Minibinder variants against a bacterial carboxymuconolactone decarboxylase-like domain-containing protein

Target sequence: MREVPERFLIFCERHPGLAAAYENLAAECRKAGPLGAKDQALAQLGVAVGAQVEGAVRSQARKALDTGLTPDEIRHAIMLSLTTIGFPRMMLALTWAEDLLVEN

Starting binder sequence: ESEEERKKRIFVNLLVRAGQSRKPARLLFFVMDKLSPVGRRLLKEFFEIIEKEGGKLSMEEKVEILKEKLKEFYANSGLFNHVYQ

The two are predicted to dock like this:
Amino acid sequence: MREVPERFLIFCERHPGLAAAYENLAAECRKAGPLGAKDQALAQLGVAVGAQVEGAVRSQARKALDTGLTPDEIRHAIMLSLTTIGFPRMMLALTWAEDLLVEN
Amino acid sequence: ESEEERKKRIFVNLLVRAGQSRKPARLLFFVMDKLSPVGRRLLKEFFEIIEKEGGKLSMEEKVEILKEKLKEFYANSGLFNHVYQ
């Protein structure tokens, strides 16, 4: 079963107003337009890849898998970043996602 | 005593059975129950299943139902957009 870092959960307990406000803001973002779950997951993955934050790339790749997107679809989404962020950064994002994408 | 404390105890014990540490499990219950409308809905759904069908469910089946609710929670909560597993 997936584990959430204890340090993050402690932060939420210590700053419940911030955590709750962030959660509500995220919910408003998800319902602000017409995109379905798979499209939202791909868009959020692209943003995480562009931001070059390992935890975000891994989290969004996991969420994309949970929507039913295939490993090849997720790899393709990451590879689309090549012409914006360049080869080294694209490859780093692929590396971060790889153990989640290793198949059956 | 309280219904809230009973639900927290059941939640935490099931996650510990699934291999989680007790403190992270307790904190996760707090986050779901107090900080997230999606979390509250999913906990409500989980406990409704347990109350209706719990006598017929093995402990392992209860763990699997909880895991499916947590999967949905992580997919729909914004709190974990940048925090992996």
């Amino acid at each position: 079963m997936r584990e959430v870092p204890e340090r993050f959960l402690i932060f939420c307990e210590r700053h419940p107003g911030l955590a709750a406000a962030y959660e509500n803001l995220a919910a408003e973002c998800r319902k602000a337009g017409p995109l379905g779950a798979k499209d939202q997951a791909l868009a959020q993955l692209g943003v995480a890849v562009g931001a070059q934050v390992e935890g975000a790339v891994r989290s969004q790749a996991r969420k994309a898998l949970d929507t039913g997107l295939t490993p090849d679809e997720i790899r393709h989404a990451i590879m689309l970043s090549l012409t914006t962020i360049g080869f080294p950064r694209m490859m780093l994002a692929l590396t971060w996602a790889e153990d989640l994408l290793v198949e059956n | 005593e309280s219904e809230e404390e009973r639900k927290k105890r059941i939640f935490v014990n099931l996650l510990v059975r699934a291999g989680q540490s007790r403190k992270p499990a307790r904190l996760l219950f707090f986050v779901m129950d107090k900080l997230s409308p999606v979390g509250r809905r999913l906990l409500k759904e989980f406990f409704e299943i347990i109350e209706k069908e719990g006598g017929k469910l093995s402990m392992e089946e209860k763990v699997e139902i909880l895991k499916e609710k947590l999967k949905e929670f992580y997919a729909n909560s914004g709190l974990f957009n940048h925090v992996y597993q």

All structures and binding outcomes here were computed, and none was measured.

Variant 1. The starting binder, the first baseline, received F to Y at position 30, L to I at 35 and N to K at 81. It was predicted to underperform. Binder Y30 still lay against target E13, while I35 left target C12 for A19 and A20, keeping P16. K81 traded hydrogen bonds with target Q60 and K63 for a backbone bond to S59. A positive charge may be unwelcome near that target lysine.

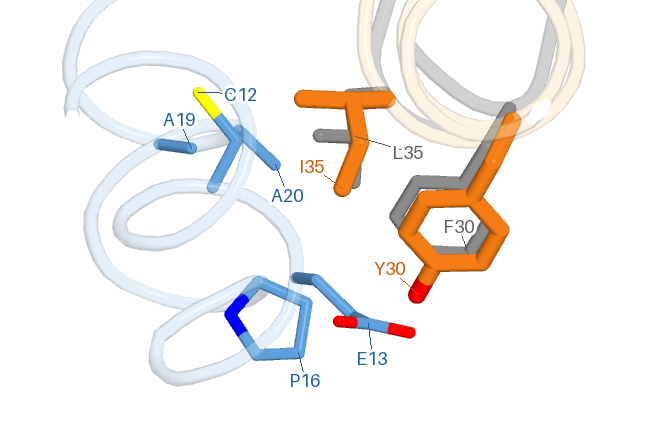
Swaps L to I at 35 and F to Y at 30 near target C12, E13, P16, A19 and A20, with old side chains gray, new ones orange and target residues blue. Each close-up shows one of several predicted models, with close polar atoms joined by dashes; some don't hold up in repeat predictions, and the text doesn't count them.

Variant 2. Swapping P to W at position 24, L to F at 27 and S to I at 36 likely disfavored complex formation strongly. No reliable pose emerged. Binder P24 had touched target E6, and L27 had covered target L9, I10 and E13, where rings may have been too bulky. Isoleucine also lacks the hydroxyl that binder S36 offered target E23.

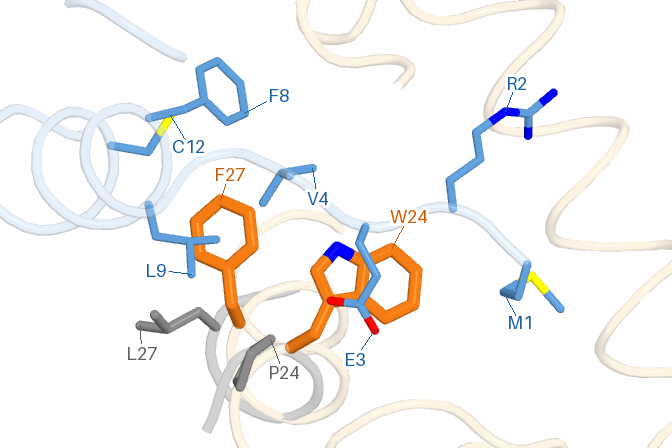
L to F at 27 and P to W at 24, with target V4, F8, L9 and C12.

Variant 3. For L to P at position 27, K to Y at 67 and Y to I at 74, the binding outlook was likely negative. Binder P27 lost target I10, I74 lost target R2, and Y67 stayed on target M1. Proline may also have strained the binder's second helix. New contacts elsewhere, including binder L28 on target L9, apparently did not compensate.

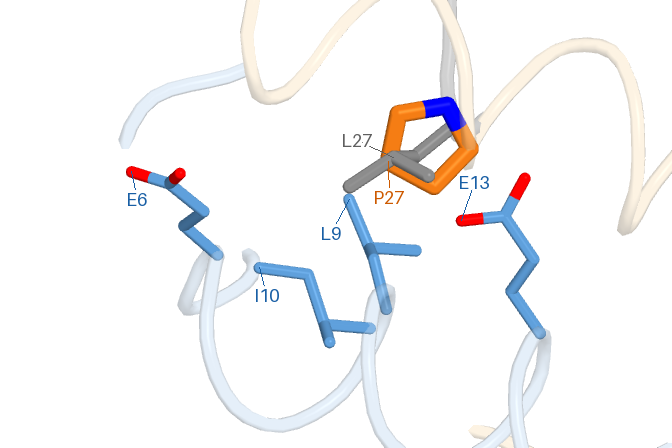
L to P at 27, with target E6, L9, I10 and E13.

Variant 4. With S to N at position 36, N to K at 76 and L to T at 79, predicted affinity fell sharply. The binder could not be placed with confidence. Its L79 had rested on target F8, A19 and E23, a partly greasy patch that a small polar threonine may cover poorly. Binder S36 and N76, formerly hydrogen-bonded to target E23 and R30 respectively, were also suspects.

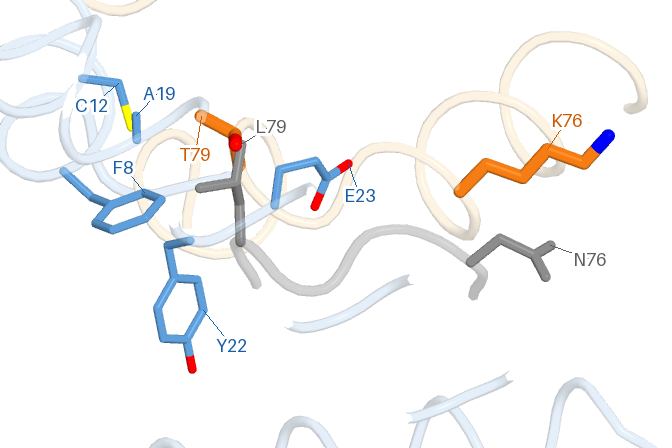
L to T at 79 and N to K at 76, overlaid on the baseline pose near target F8, A19 and E23.

Variant 5. With L to G at position 35, L to V at 79, N to Y at 81 and Y to F at 84, the modelled binder fell far short of the baseline. Its pose was uncertain. The first two swaps trimmed side chains lying on target C12 and P16, and on F8 and A19. The others removed the amide and hydroxyl of residues hydrogen-bonded to target K63 and R62.

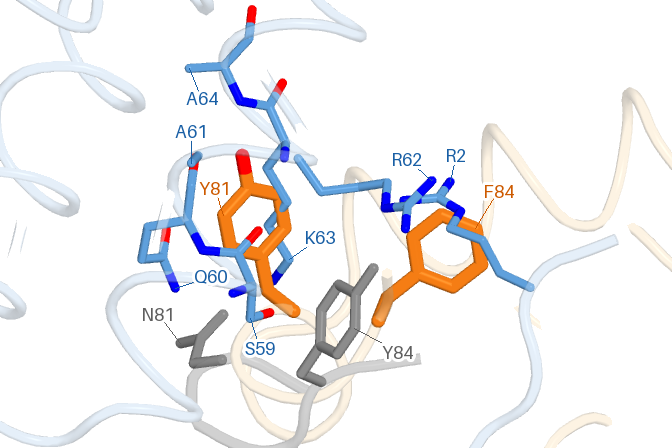
Y to F at 84 and N to Y at 81, overlaid on the baseline pose near target S59, Q60, R62 and K63.

Variant 6. The swaps L to F at position 27, L to R at 35, K to R at 71 and Y to M at 84 likely weakened the complex greatly. No dependable arrangement was found. Binder Y84 had spanned target R58, S59, R62 and L100, a job methionine may do poorly without a ring or hydroxyl. Binder R35 also put charge where leucine had met nonpolar target C12 and P16.

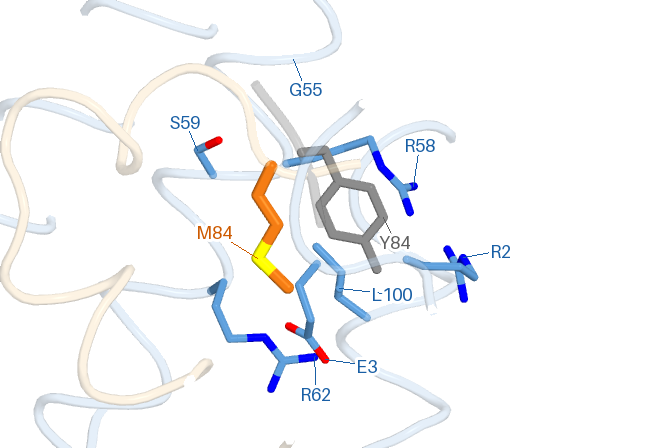
Y to M at 84, with target R58, S59, R62 and L100.

Variant 7. For Q to E at position 20, K to M at 23 and L to W at 27, the predicted outlook was strongly negative. The docking was unresolved. Methionine could not keep binder K23's salt bridge to target E6, and E20 added an acid where glutamine had touched target M1 and E3. Both changes plausibly suited this acidic stretch badly.

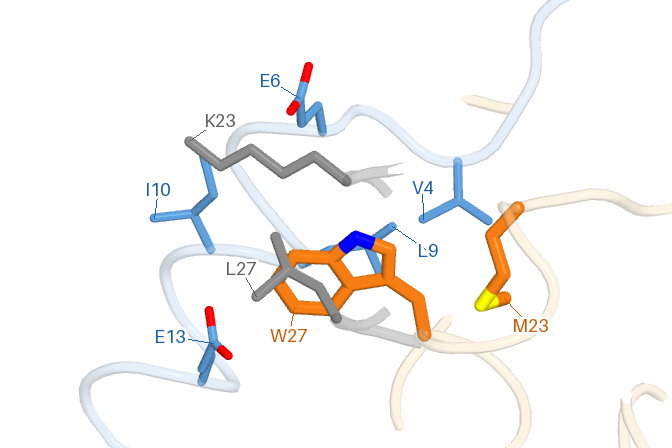
L to W at 27 and K to M at 23, with target E6, L9, I10 and E13.

Variant 8. With P to R at position 24, L to N at 35, L to V at 79 and H to V at 82, computed affinity dropped steeply. No convincing pose remained. Losing both binder leucines may have stripped nonpolar cover from target F8, C12, P16 and A19, although the residues facing target E6 and A56 changed too.

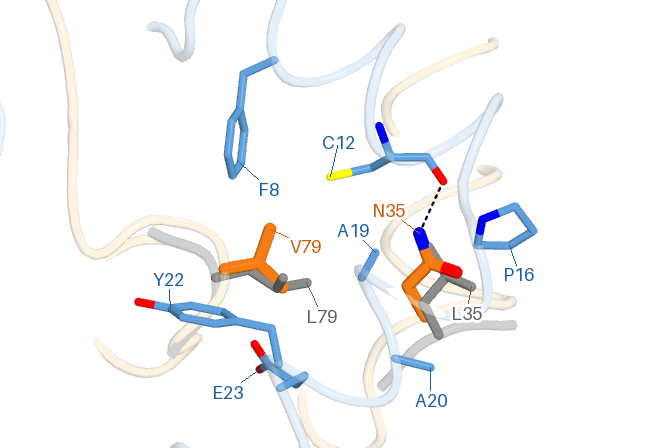
L to V at 79 and L to N at 35, with target F8, C12, P16 and A19.

Variant 9. With L to F at position 15, A to L at 18 and G to N at 78, the binder was expected to trail the baseline. Binder F15 stayed on target M1, which L18 only grazed. N78 kept its backbone bond to target E23, reached A26 and hydrogen-bonded to R30. Those gains came with packing losses, binder L27 from target I10 and binder Y84 from target R62, which may have outweighed them.

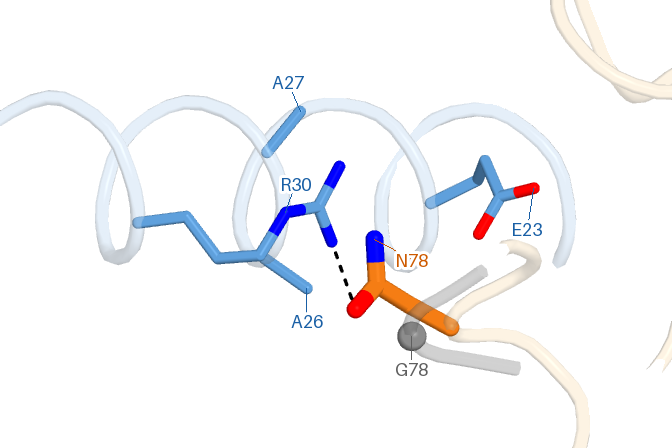
G to N at 78, with target E23, A26 and R30.

Variant 10. Swapping L to F at position 35, S to E at 77 and N to W at 81 likely hindered complex formation severely. The model gave no trustworthy placement. Binder S77 had hydrogen-bonded to target E23, which glutamate would tend to repel. Tryptophan may also have crowded the polar site at target Q60 and K63 that binder N81 had occupied.

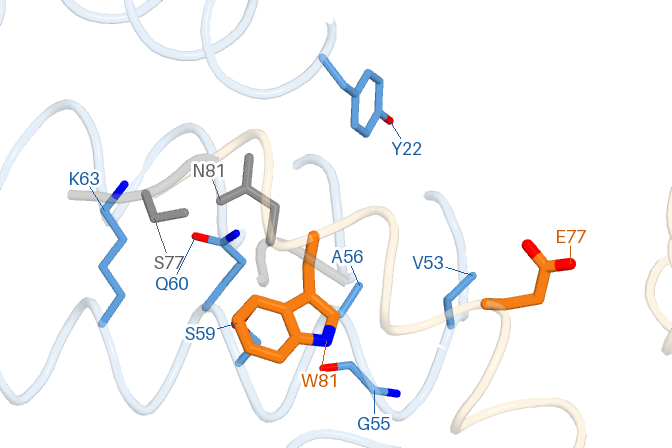
N to W at 81 and S to E at 77, with target Y22, S59, Q60 and K63.

Variant 11. For P to E at position 24, L to V at 35 and Y to F at 74, the binding outlook was likely neutral. Binder E24 sat close to the like-charged target E6, V35 covered target P16, A19 and A20 instead of reaching C12, and F74 exchanged target R2 for M1 while keeping V4. The swaps were either mild or offsetting, and none was carried forward.

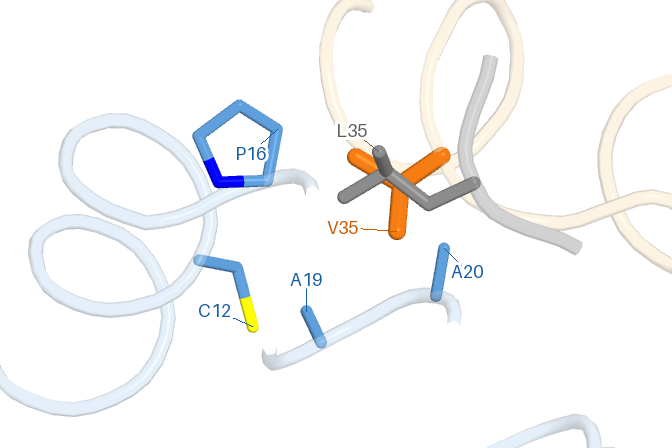
L to V at 35, with target C12, P16, A19 and A20.

Variant 12. With K to S at position 23, L to V at 27 and V to A at 83, predicted affinity fell a long way. The binder found no clear seat. Each swap shortened a contacting side chain, probably sacrificing the salt bridge to target E6 and thinning the packing on target L9, I10, P5 and F8.

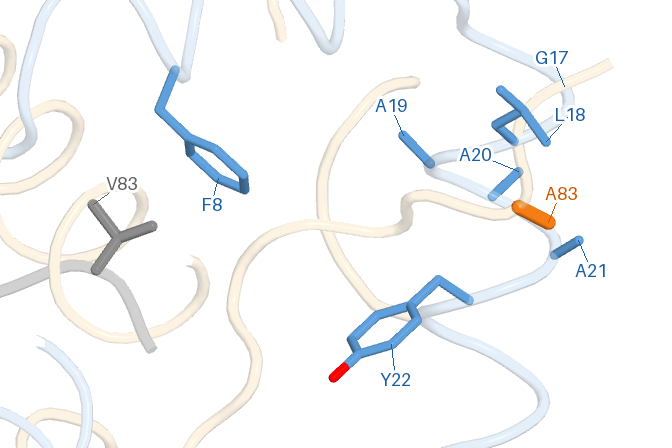
V to A at 83, overlaid on the baseline pose near target F8, A19 and Y22.

Variant 13. With P to E at position 24, R to D at 26 and L to F at 79, the binder was predicted to do far worse than the baseline. Its position was indeterminate. Binder D26 put an acid where arginine had paired with target E13, and F79 may have fitted poorly against target F8 and A19. E24 had been tolerated in variant 11, pointing toward the other swaps or their combination.

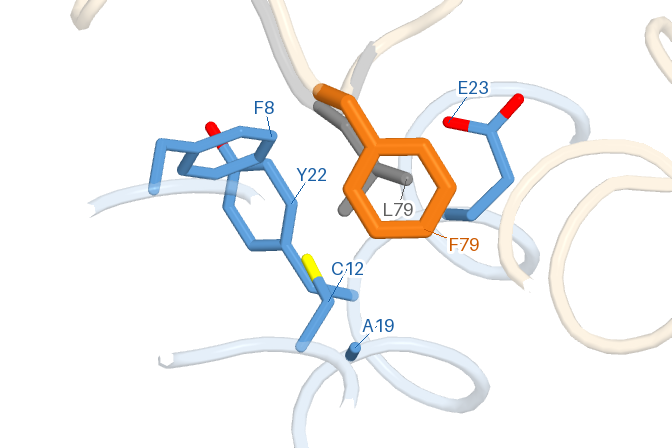
L to F at 79, with target F8, A19 and E23.

Variant 14. The swaps V to T at position 12, K to E at 71, N to K at 76 and H to N at 82 likely disfavored binding heavily. No firm pose resulted. Binder V12 had no steady target contact, K71 had brushed target D66, and H82 had touched target A56. K76, also present in variant 4, may have been repelled by target R30, but it was never tested alone.

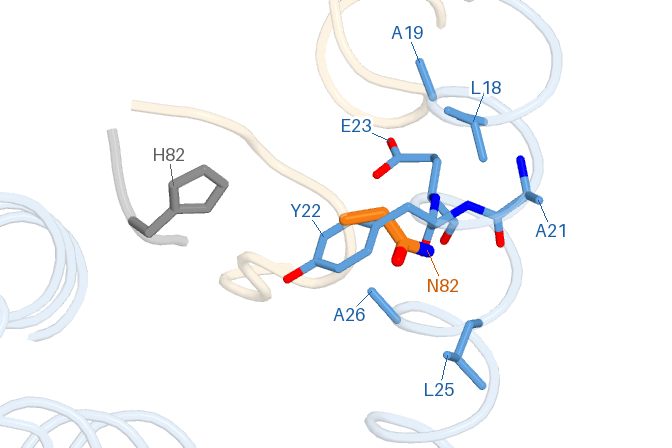
H to N at 82, overlaid on the baseline pose near target A19, Y22 and E23.

Variant 15. For V to I at position 38, K to E at 71, A to S at 75 and N to D at 81, the binding outlook was likely positive. Binder E71 formed a salt bridge with target R2. S75 hydrogen-bonded to target R2 and D66, where alanine had only skimmed K63. D81 kept the backbone bond to target Q60 and turned the K63 hydrogen bond into a salt bridge. I38 lightly touched target E23 and R30. Matching acids to basic target residues plausibly helped, though no swap was isolated. All four entered the baseline.

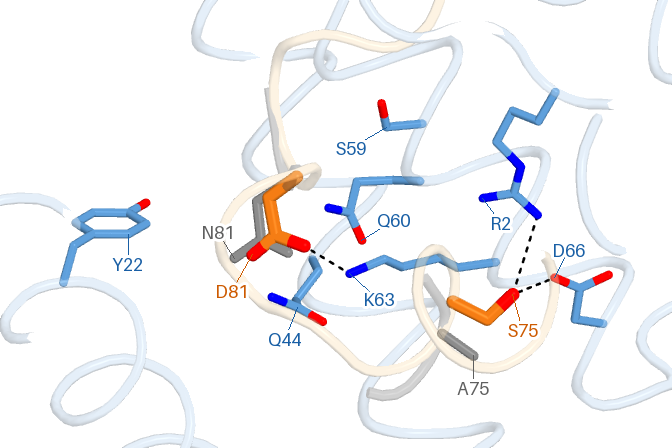
N to D at 81 and A to S at 75, with target R2, Q60, K63 and D66.

Variant 16. With L to A at position 35, R to E at 41 and H to N at 82, predicted affinity rose. Binder A35 gave up target C12, kept P16 and gained a backbone-to-backbone hydrogen bond with A20, perhaps by allowing a closer approach. N82 stayed on target A56 and added a hydrogen bond to Y22. Binder position 41 made no steady contact before or after. Binder I38 now packed and hydrogen-bonded against target E23. All three swaps were kept. Like E71, N82 had appeared in variant 14, so a poor combination need not condemn each member.

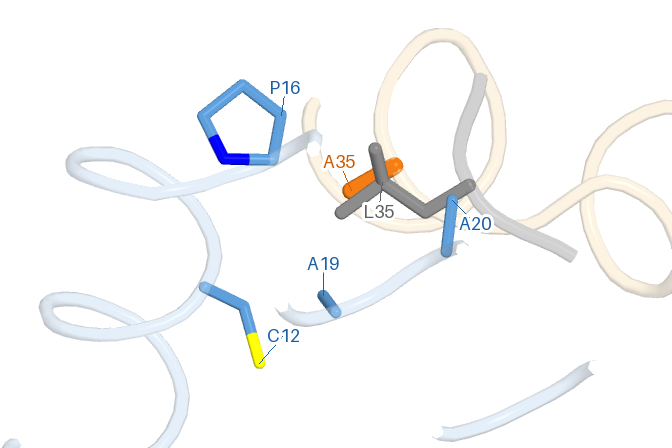
L to A at 35, with target C12, P16, A19 and A20.

Variant 17. With L to I at position 28, A to Y at 35, N to Y at 82 and Q to I at 85, the modelled binder lagged far behind the new baseline. No credible pose was obtained. The tyrosines may have crowded out the hydrogen bonds to target A20 and Y22. Binder Q85 had packed on target P5 with backbone bonds to E3 and R58, whereas L28 had hardly met target L9.

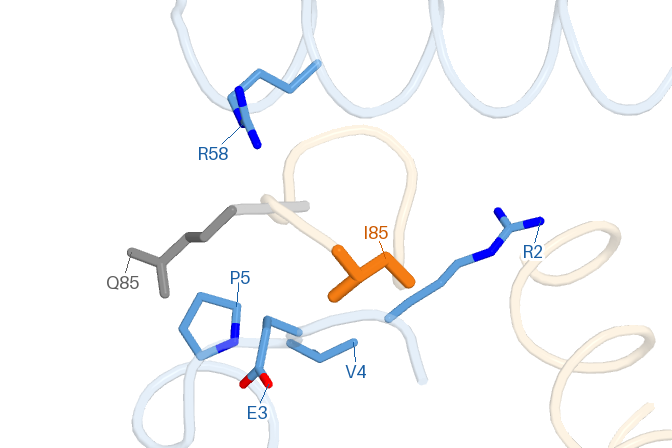
Q to I at 85, overlaid on the baseline pose near target E3, P5 and R58.

Variant 18. Swapping V to F at position 31, A to Y at 35, G to F at 78 and F to H at 80 likely impaired the complex greatly. Its geometry was left in doubt. Three rings replaced small binder residues near target C12, P16 and E23, suggesting crowding. Histidine also offered a more polar face to target V4 and F8 than binder F80 had.

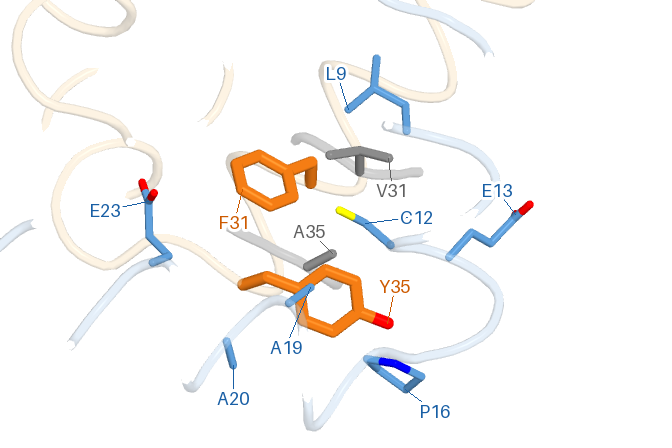
A to Y at 35 and V to F at 31, with target C12, P16 and A20.

Variant 19. For L to W at position 15, K to D at 23, Y to G at 74 and F to M at 80, the predicted outlook was very poor. Binder W15 still touched target M1, but D23 lost the salt bridge to target E6. G74 no longer packed on target R2 or V4, and M80 left target V4 and F8, keeping only its backbone bond to S59. Losing two rings and a charge pair plausibly explained the drop.

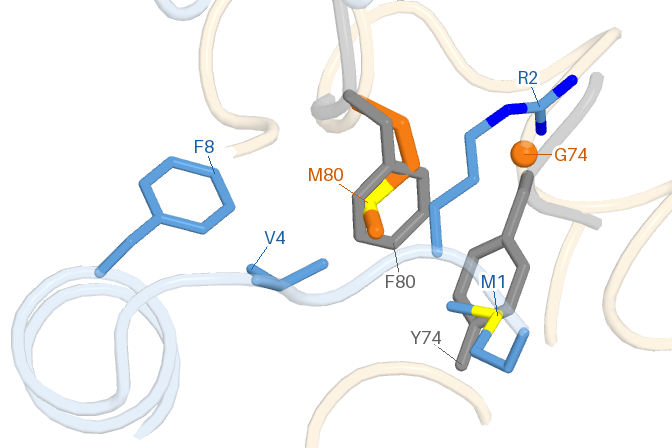
F to M at 80 and Y to G at 74, with target R2, V4 and F8.

The best design was variant 16, which included the swaps of variant 15. It had a confidently modelled interface and was predicted to bind far better than the start.

Final binder sequence: ESEEERKKRIFVNLLVRAGQSRKPARLLFFVMDKASPIGRELLKEFFEIIEKEGGKLSMEEKVEILKEKLEEFYSNSGLFDNVYQ

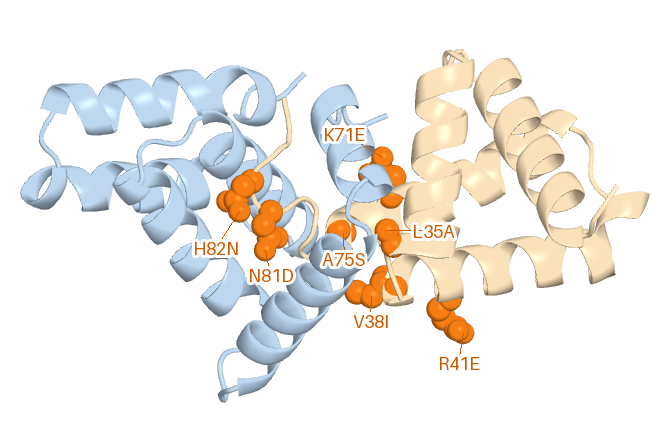
The final complex, with the target pale blue, the binder pale orange and side chains that differ from the start as orange spheres.

The predictions favored a binder that gripped this target with its second helix, fourth helix and tail, although swaps always came in groups, so single-position preferences remain inferences. Along the second helix, they favored lysine at 23 against target E6, leucine at 27 over target L9 and I10, and a compact residue such as alanine at 35 by target P16 and A20. In the fourth helix and tail, they favored rings at 74 and 80 on target V4, leucine at 79 and valine at 83 on target F8, and tyrosine at 84 against target R58, S59 and L100.

The favored polar residues were acids at binder 71 and 81 for target R2 and K63, serines at 36 and 77 for target E23, serine at 75 for target R2 and D66, and asparagine at 82 for target Y22. The predictions argued against rings at binder 27 or 35, replacing L79, losing the ring at 74 or 84, acids at 23, 26 or 77, and lysine at 76 or 81.